How does a small protein grip a helical surface where small side chains sit among long, charged ones? This site on bacterial D-aminoacyl-tRNA deacylase offers alanine, glycine, cysteine and proline to pack against, with glutamate, lysine and arginine alongside. No binder here has been made or assayed, so every structure and binding effect is a prediction.

Target: MRAVLQRVTRATCTVEGTITGQTGPGLLILLGVAPTDTPEVACALAGKTAKLRIFNDEAGKMNRSVLDIGGGVLSISQFTLYADTRSGNRPSFIAAAPPDRARELYGAFNEALRAQGLEVSEGVFGAHMVLDLTNDGPVTITLDVP

Starting binder: SEFFEQYPDFDKDAFEKAKEELLSEGYIVKPLVFKSDDNVYILLLARDKDSPVFDKAKLFKIKLN

This 65-residue binder, the current lead at the outset, lays three strands against the target's helices.

## Round 1: Leu43 and Pro52

Problem: The binder's Leu43, on strand 2, packs against the target's Ala108 and Glu111, while its loop residue Pro52 has no steady contact. Do L43M and P52D together weaken binding?

Solution: No, predicted binding is about unchanged, and neither is kept. Met43 touches the same residues, and Asp52 and Val53 reach the target's Lys51, the former through a salt bridge. The binder's Lys61 loses its bridge to the target's Glu104, so gains and losses may cancel.

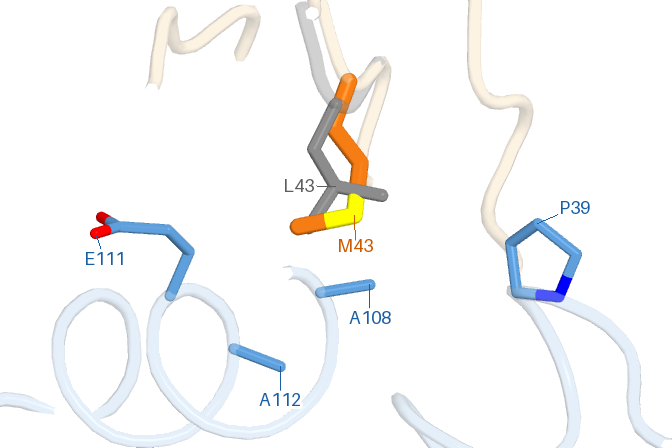
L43M near the target's Ala108 and Glu111, with the old side chain gray, the new one orange and target residues blue. Only one of the repeated predictions is pictured each time, with dashes for its possible hydrogen bonds; the description keeps to bonds found in a majority of the models.

## Round 2: Phe34

Problem: The binder's Phe34, on strand 1, rests on the target's Gly107, Ala108 and Glu111. Before F34L is ordered, would it hurt binding?

Solution: Yes, predicted binding suffers badly, and no reliable bound structure emerges. Glycine and alanine leave the helix surface exposed, and a flat ring probably covers it better than leucine does.

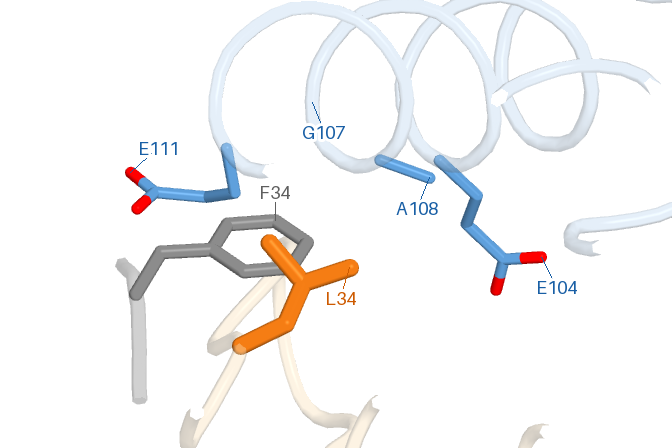
F34L beside the target's Gly107, Ala108 and Glu111.

## Round 3: Lys61

Problem: The binder's Lys61, on strand 3, forms a salt bridge with the target's Glu104. Is K61R a gain-of-affinity substitution?

Solution: No, computed affinity is about the same, and lysine stays. Arg61 only grazes Glu104, suggesting that the bridge contributes little.

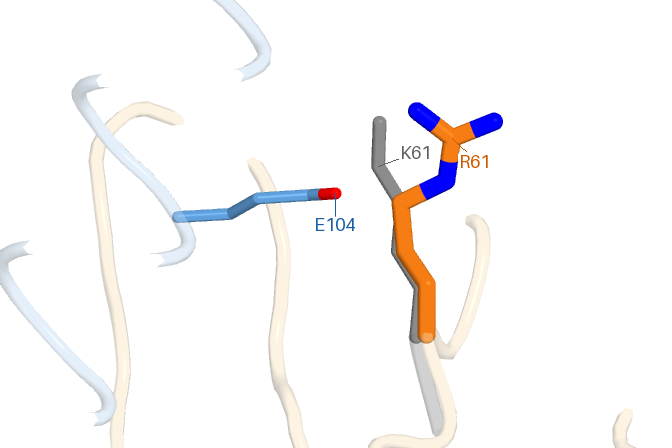
K61R beside the target's Glu104.

## Round 4: Val33 and Asp37

Problem: The binder's Val33, on strand 1, brushes the target's Glu111, and its loop residue Asp37 leans on the target's Arg103. What is the net effect of V33P with D37G?

Solution: Essentially none is predicted, and neither is kept. Pro33 still brushes Glu111, while Gly37 scarcely reaches Arg103. Both original side chains appear dispensable.

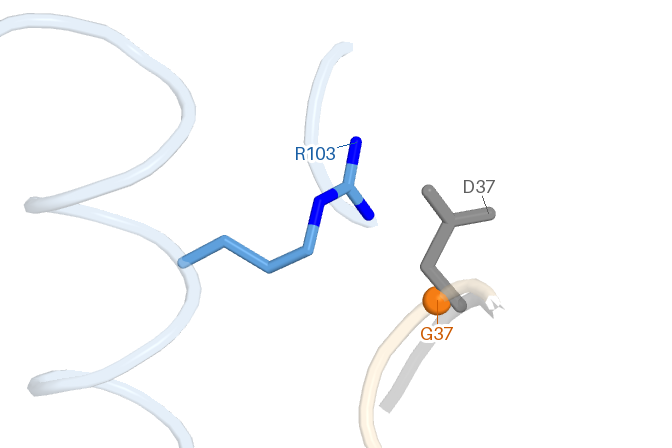
D37G beside the target's Arg103.

## Round 5: Leu43

Problem: The binder's Leu43 lies against the target's Ala108 and Glu111. Does L43M alone compromise recognition?

Solution: Yes, modelled recognition is poorer, although Met43 adds the target's Ala112 and Val53 reaches the target's Lys51. The contacts do not explain the loss, but branched leucine may fit more snugly than flexible methionine. P52D may have offset this cost in round 1.

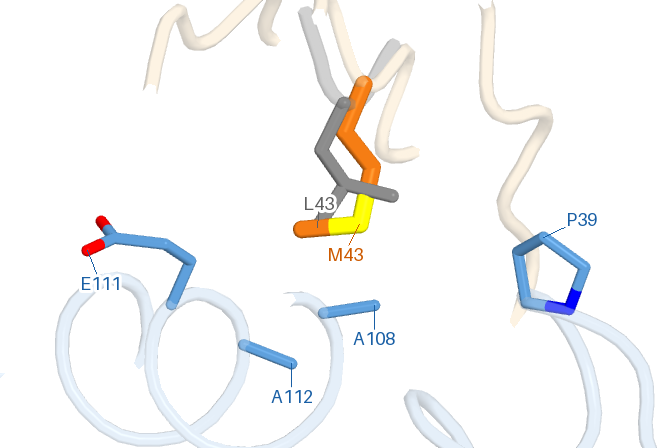
L43M among the target's Ala108, Glu111 and Ala112.

## Round 6: Asp37

Problem: The binder's Asp37 rests against the target's Arg103. Does D37G alone enhance affinity over the current lead?

Solution: No, predicted affinity is comparable, and aspartate stays. Gly37 hardly meets Arg103, and the binder's Lys61 loses its bridge to the target's Glu104. Neither contact seems essential.

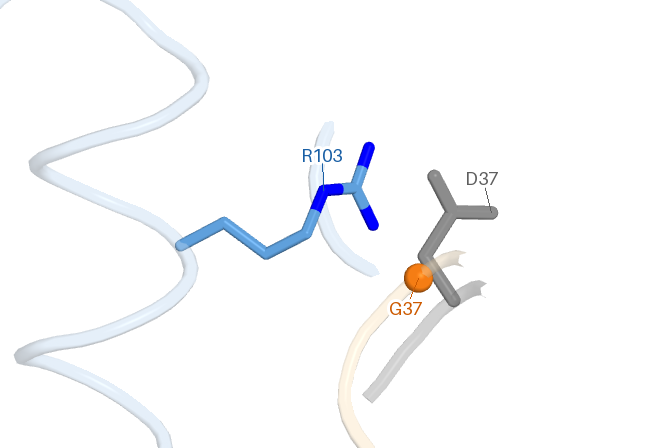
D37G next to the target's Arg103.

## Round 7: Asp37

Problem: The binder's Asp37 touches the target's Arg103 without a salt bridge. Does the longer acid in D37E weaken binding?

Solution: No, computed binding is much the same, and the lead stands. Glu37 keeps the packing and adds a salt bridge to Arg103. Such a pair may gain little because both charges are already well served by water.

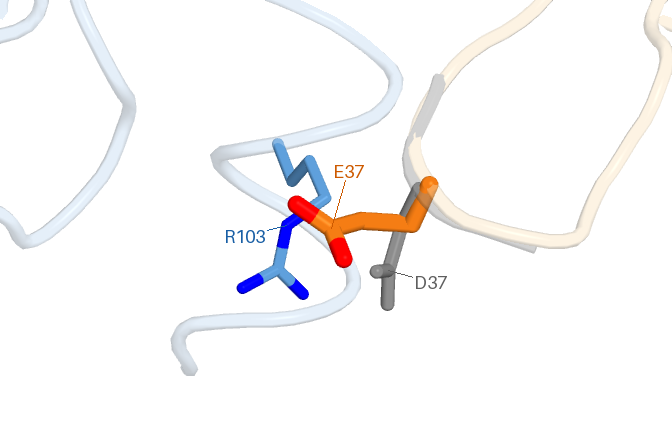
D37E beside the target's Arg103.

## Round 8: Leu32 and Phe34

Problem: On strand 1, the binder's Leu32 contacts the target's Glu111, and its Phe34 covers the target's Gly107, Ala108 and Glu111. Would ordering L32R with F34Q cost binding?

Solution: Yes, the predicted cost is large, and the binding mode becomes uncertain. Polar side chains probably suit this nonpolar packing poorly, though their separate effects are unknown.

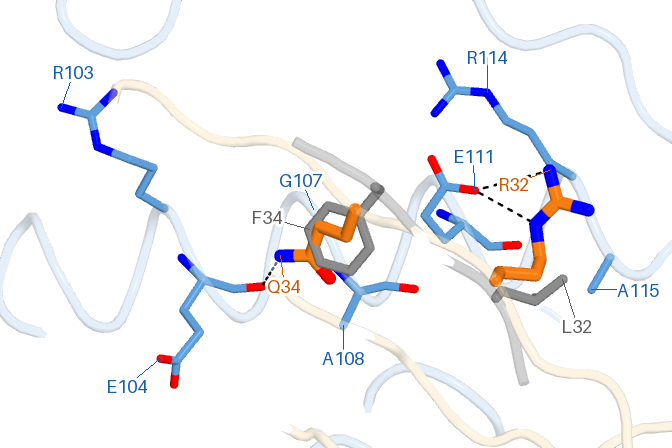
L32R and F34Q facing the target's Gly107, Ala108, Glu111 and Ala115.

## Round 9: Leu43

Problem: The binder's Leu43 sits against the target's Ala108 and Glu111. Does L43F bring a gain in affinity?

Solution: No, it reduces predicted affinity and leaves no dependable bound structure. Since methionine also falls short, shape probably matters here as well as hydrophobicity.

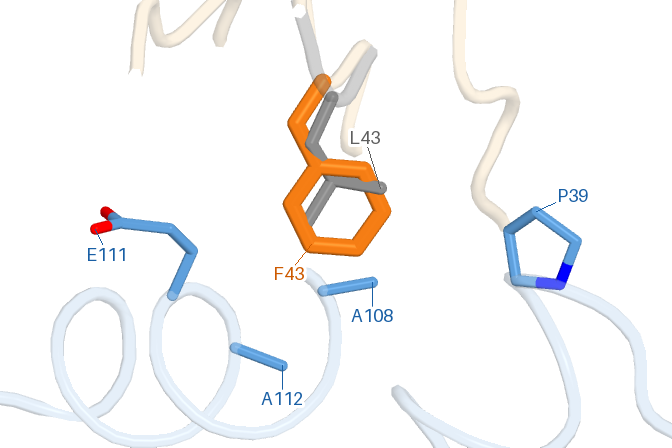
L43F near the target's Ala108, Glu111 and Ala112.

## Round 10: Phe34

Problem: The binder's Phe34 spans the target's Gly107, Ala108 and Glu111. What is the net effect of F34M?

Solution: A net loss in binding is predicted, and the binder cannot be placed with confidence. Methionine, like leucine, is nonpolar but lacks the broad ring this patch seems to favor.

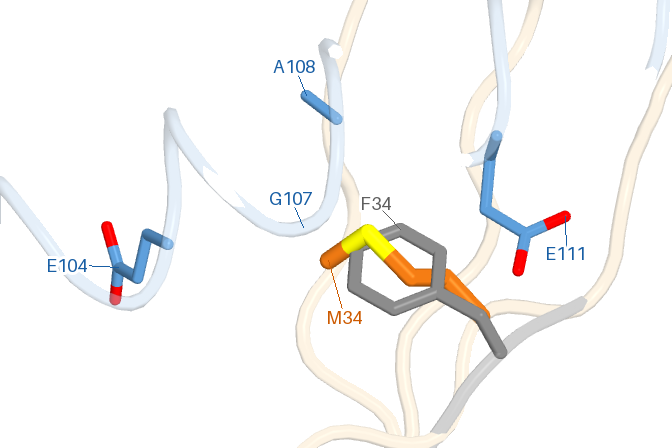
F34M beside the target's Gly107, Ala108 and Glu111.

## Round 11: Leu43 and Ala57

Problem: The binder's Leu43 meets the target's Ala108 and Glu111, and its Ala57, on strand 3, meets the target's Pro39 and Glu40. Do L43R and A57Q compromise recognition?

Solution: Yes, predicted recognition is severely compromised, with no trustworthy complex. Burying arginine's charge could be costly, and glutamine could crowd the space alanine fills, but neither can be singled out.

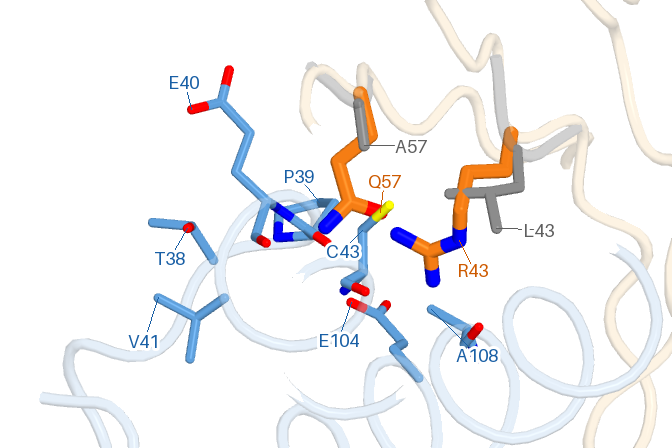
L43R and A57Q laid onto the earlier design's pose, near the target's Pro39, Glu40, Cys43 and Ala108.

## Round 12: Leu45 and Phe54

Problem: The binder's Leu45, on strand 2, presses on the target's Cys43, which its loop residue Phe54 only skims. Does L45F with Phe54 changed to tyrosine (F54Y) enhance affinity?

Solution: No, computed affinity is greatly diminished, and how the variant would bind is unclear. Both side chains grow, so crowding by either is plausible.

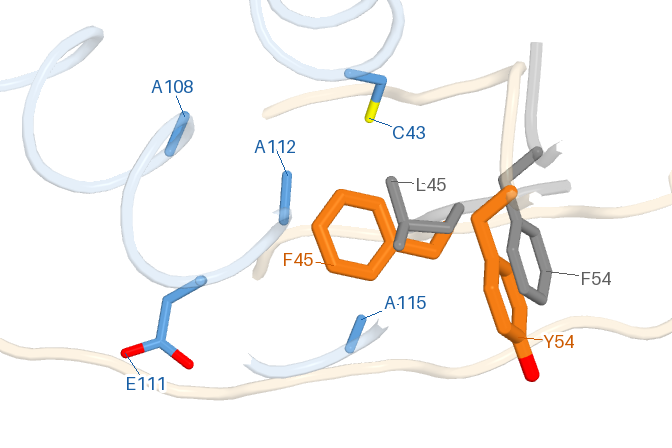
L45F and F54Y near the target's Cys43, Ala112 and Ala115.

## Round 13: Leu32

Problem: The binder's Leu32 packs against the target's Glu111. Does L32V make it a weaker binder?

Solution: No, a stronger one is predicted, and it becomes the current lead. Val32 keeps Glu111, while the binder's Lys30, Leu45 and Val53 gain the target's Ala115, Ala112 and Gly47, respectively. Valine is shorter and suits strands, so it may let the sheet settle closer.

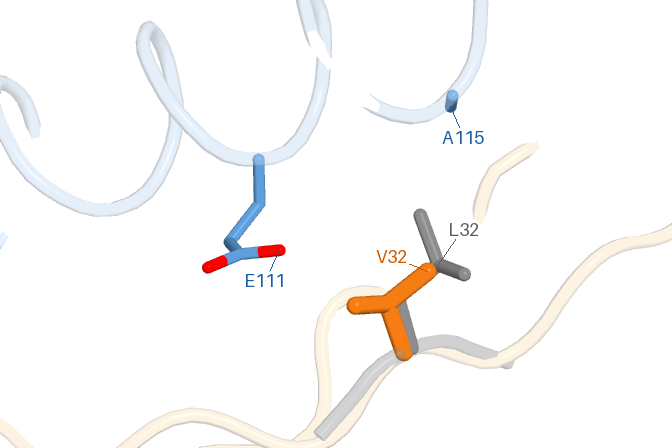
L32V beside the target's Glu111 and Ala115.

## Round 14: Lys61

Problem: The binder's Lys61 pairs with the target's Glu104. Before K61D goes on order, would it hurt binding?

Solution: Yes, modelled binding suffers. Asp61 puts a negative charge near Glu104. Earlier variants lose the bridge without clear harm, so repulsion is the likelier cause.

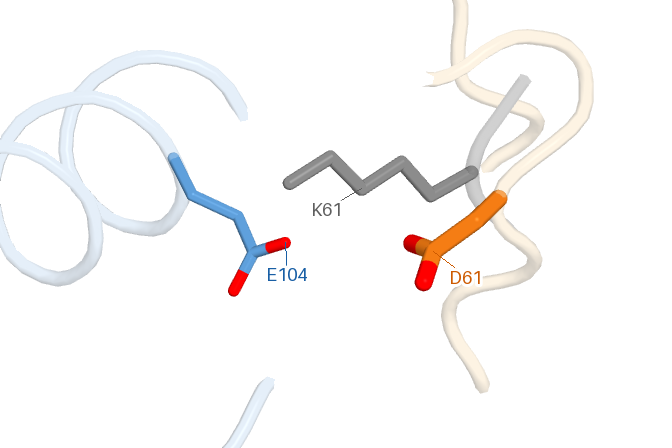
K61D beside the target's Glu104.

## Round 15: Pro52

Problem: In the current lead, the binder's Pro52 just grazes the target's Lys51 and Gln116. Is P52D a gain-of-affinity substitution?

Solution: Yes, predicted affinity improves, and Asp52 joins Val32 in the lead. It forms a salt bridge with Lys51, and the backbones of the binder's Asp52 and Phe54 hydrogen-bond to Gln116. Replacing proline may free the loop to make these bonds while supplying a complementary charge.

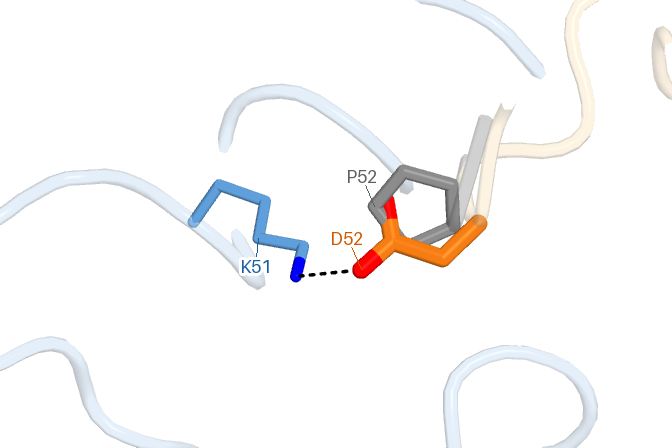
P52D beside the target's Lys51.

## Round 16: Asp38 and Asp48

Problem: The binder's loop residues Asp38 and Asp48 have no lasting contact with the target. What is the net effect of D38K with D48P?

Solution: A net gain in binding is predicted, and both are carried forward. Neither new residue steadily touches the target, so contacts offer no explanation. Less negative charge facing an acidic site, or a stiffer loop, might contribute.

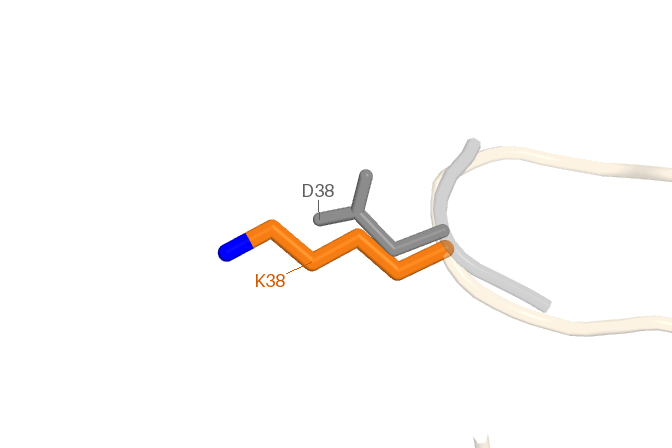
D38K, with no target residue close enough to draw.

## Round 17: Phe15

Problem: The binder's Phe15, in helix 2, has no steady target contact. Does F15Y compromise recognition?

Solution: No, computed recognition is essentially unaffected, and phenylalanine stays. Tyr15 also lies away from the target, presumably leaving its hydroxyl little to influence.

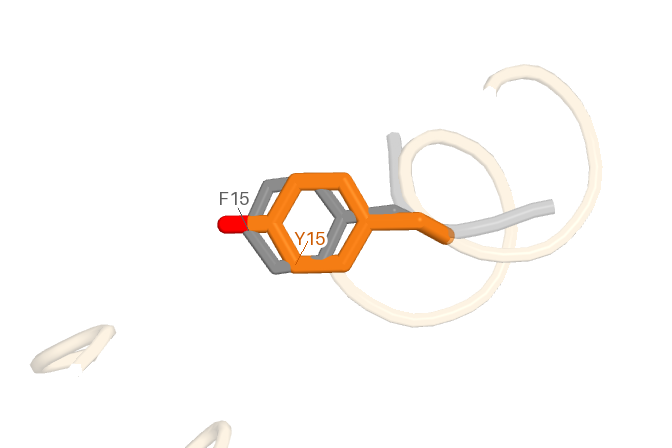
F15Y, with no target residue near enough to show.

## Round 18: Glu20

Problem: The binder's Glu20, also in helix 2, does not engage the target. Does E20K enhance affinity over the current lead?

Solution: No, predicted affinity is comparable, and the lead stands. Lys20 makes no steady contact either, suggesting that added positive charge does not help everywhere.

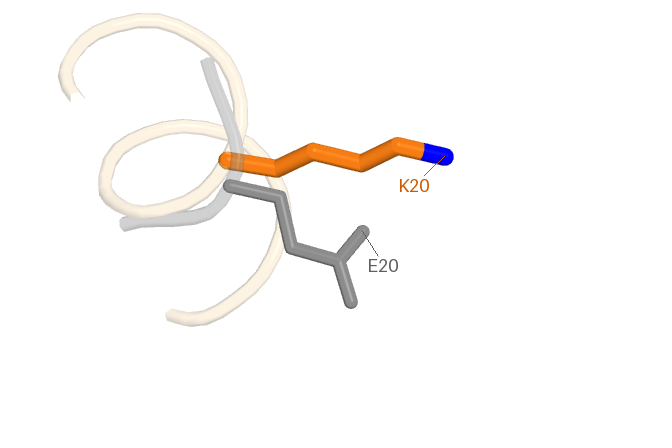
E20K, with no target residue within drawing range.

## Round 19: Ser36 and Val53

Problem: The binder's Ser36, on strand 1, brushes the target's Arg103, and its loop residue Val53 packs against the target's Lys51. Do S36E and V53D weaken binding?

Solution: Yes, weaker binding is predicted. Asp53 forms a salt bridge with Lys51, and Glu36 rests on Arg103 but nears the target's negative Glu122. The binder's Leu45 loses the target's Cys43 and Ala112, and its Asp52 loses the hydrogen bond to the target's Gln116. Repulsion and lost packing probably outweigh the new bridge, though either substitution could be responsible.

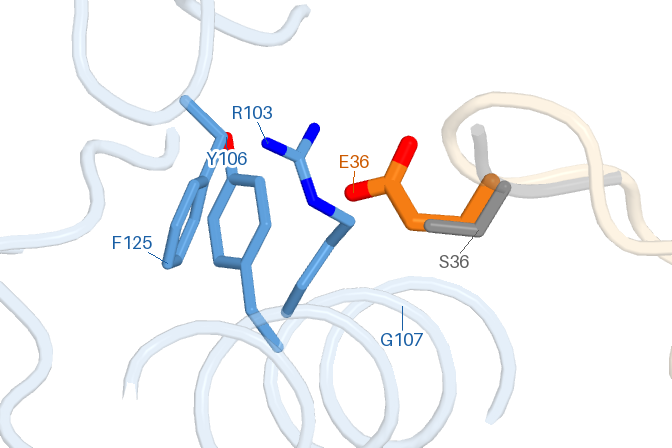
S36E near the target's Arg103, Tyr106, Gly107 and Phe125.

## The resulting design

The best design carries L32V, D38K, D48P and P52D. It is predicted to bind far better than the starting binder, with a confidently modelled interface.

Final binder: SEFFEQYPDFDKDAFEKAKEELLSEGYIVKPVVFKSDKNVYILLLARPKDSDVFDKAKLFKIKLN

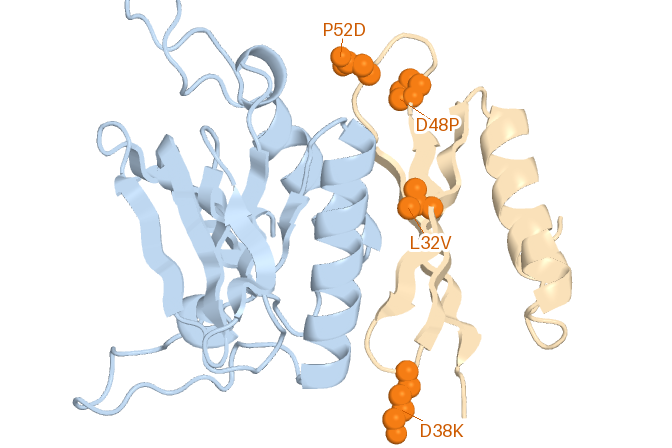
The final complex, with the target pale blue, the binder pale orange and side chains that differ from the start as orange spheres.

## What the target wants

The predictions favor a closely fitted nonpolar center. That means an aromatic ring at binder position 34 over the target's Gly107 and Ala108, leucine at 43 against the target's Ala108 and Glu111, and compact valine at 32. The binder's Leu45, Ala57 and Leu59 extend the packing toward the target's Cys43 and Pro39, and its Tyr41 hydrogen-bonds to the target's Glu104, though none of these four is varied alone.

At the edge, the predictions favor aspartate at binder position 52, pairing with the target's Lys51 while the loop backbone bonds to the target's Gln116. Lysine at 38 and proline at 48 help as a pair, whereas position 37 tolerates glycine or either acid.

They disfavor losing the ring at 34, reshaping Leu43, enlarging 45 and 54 together, and placing an acid at 61 or at both 36 and 53. An extra salt bridge does not by itself ensure better predicted binding.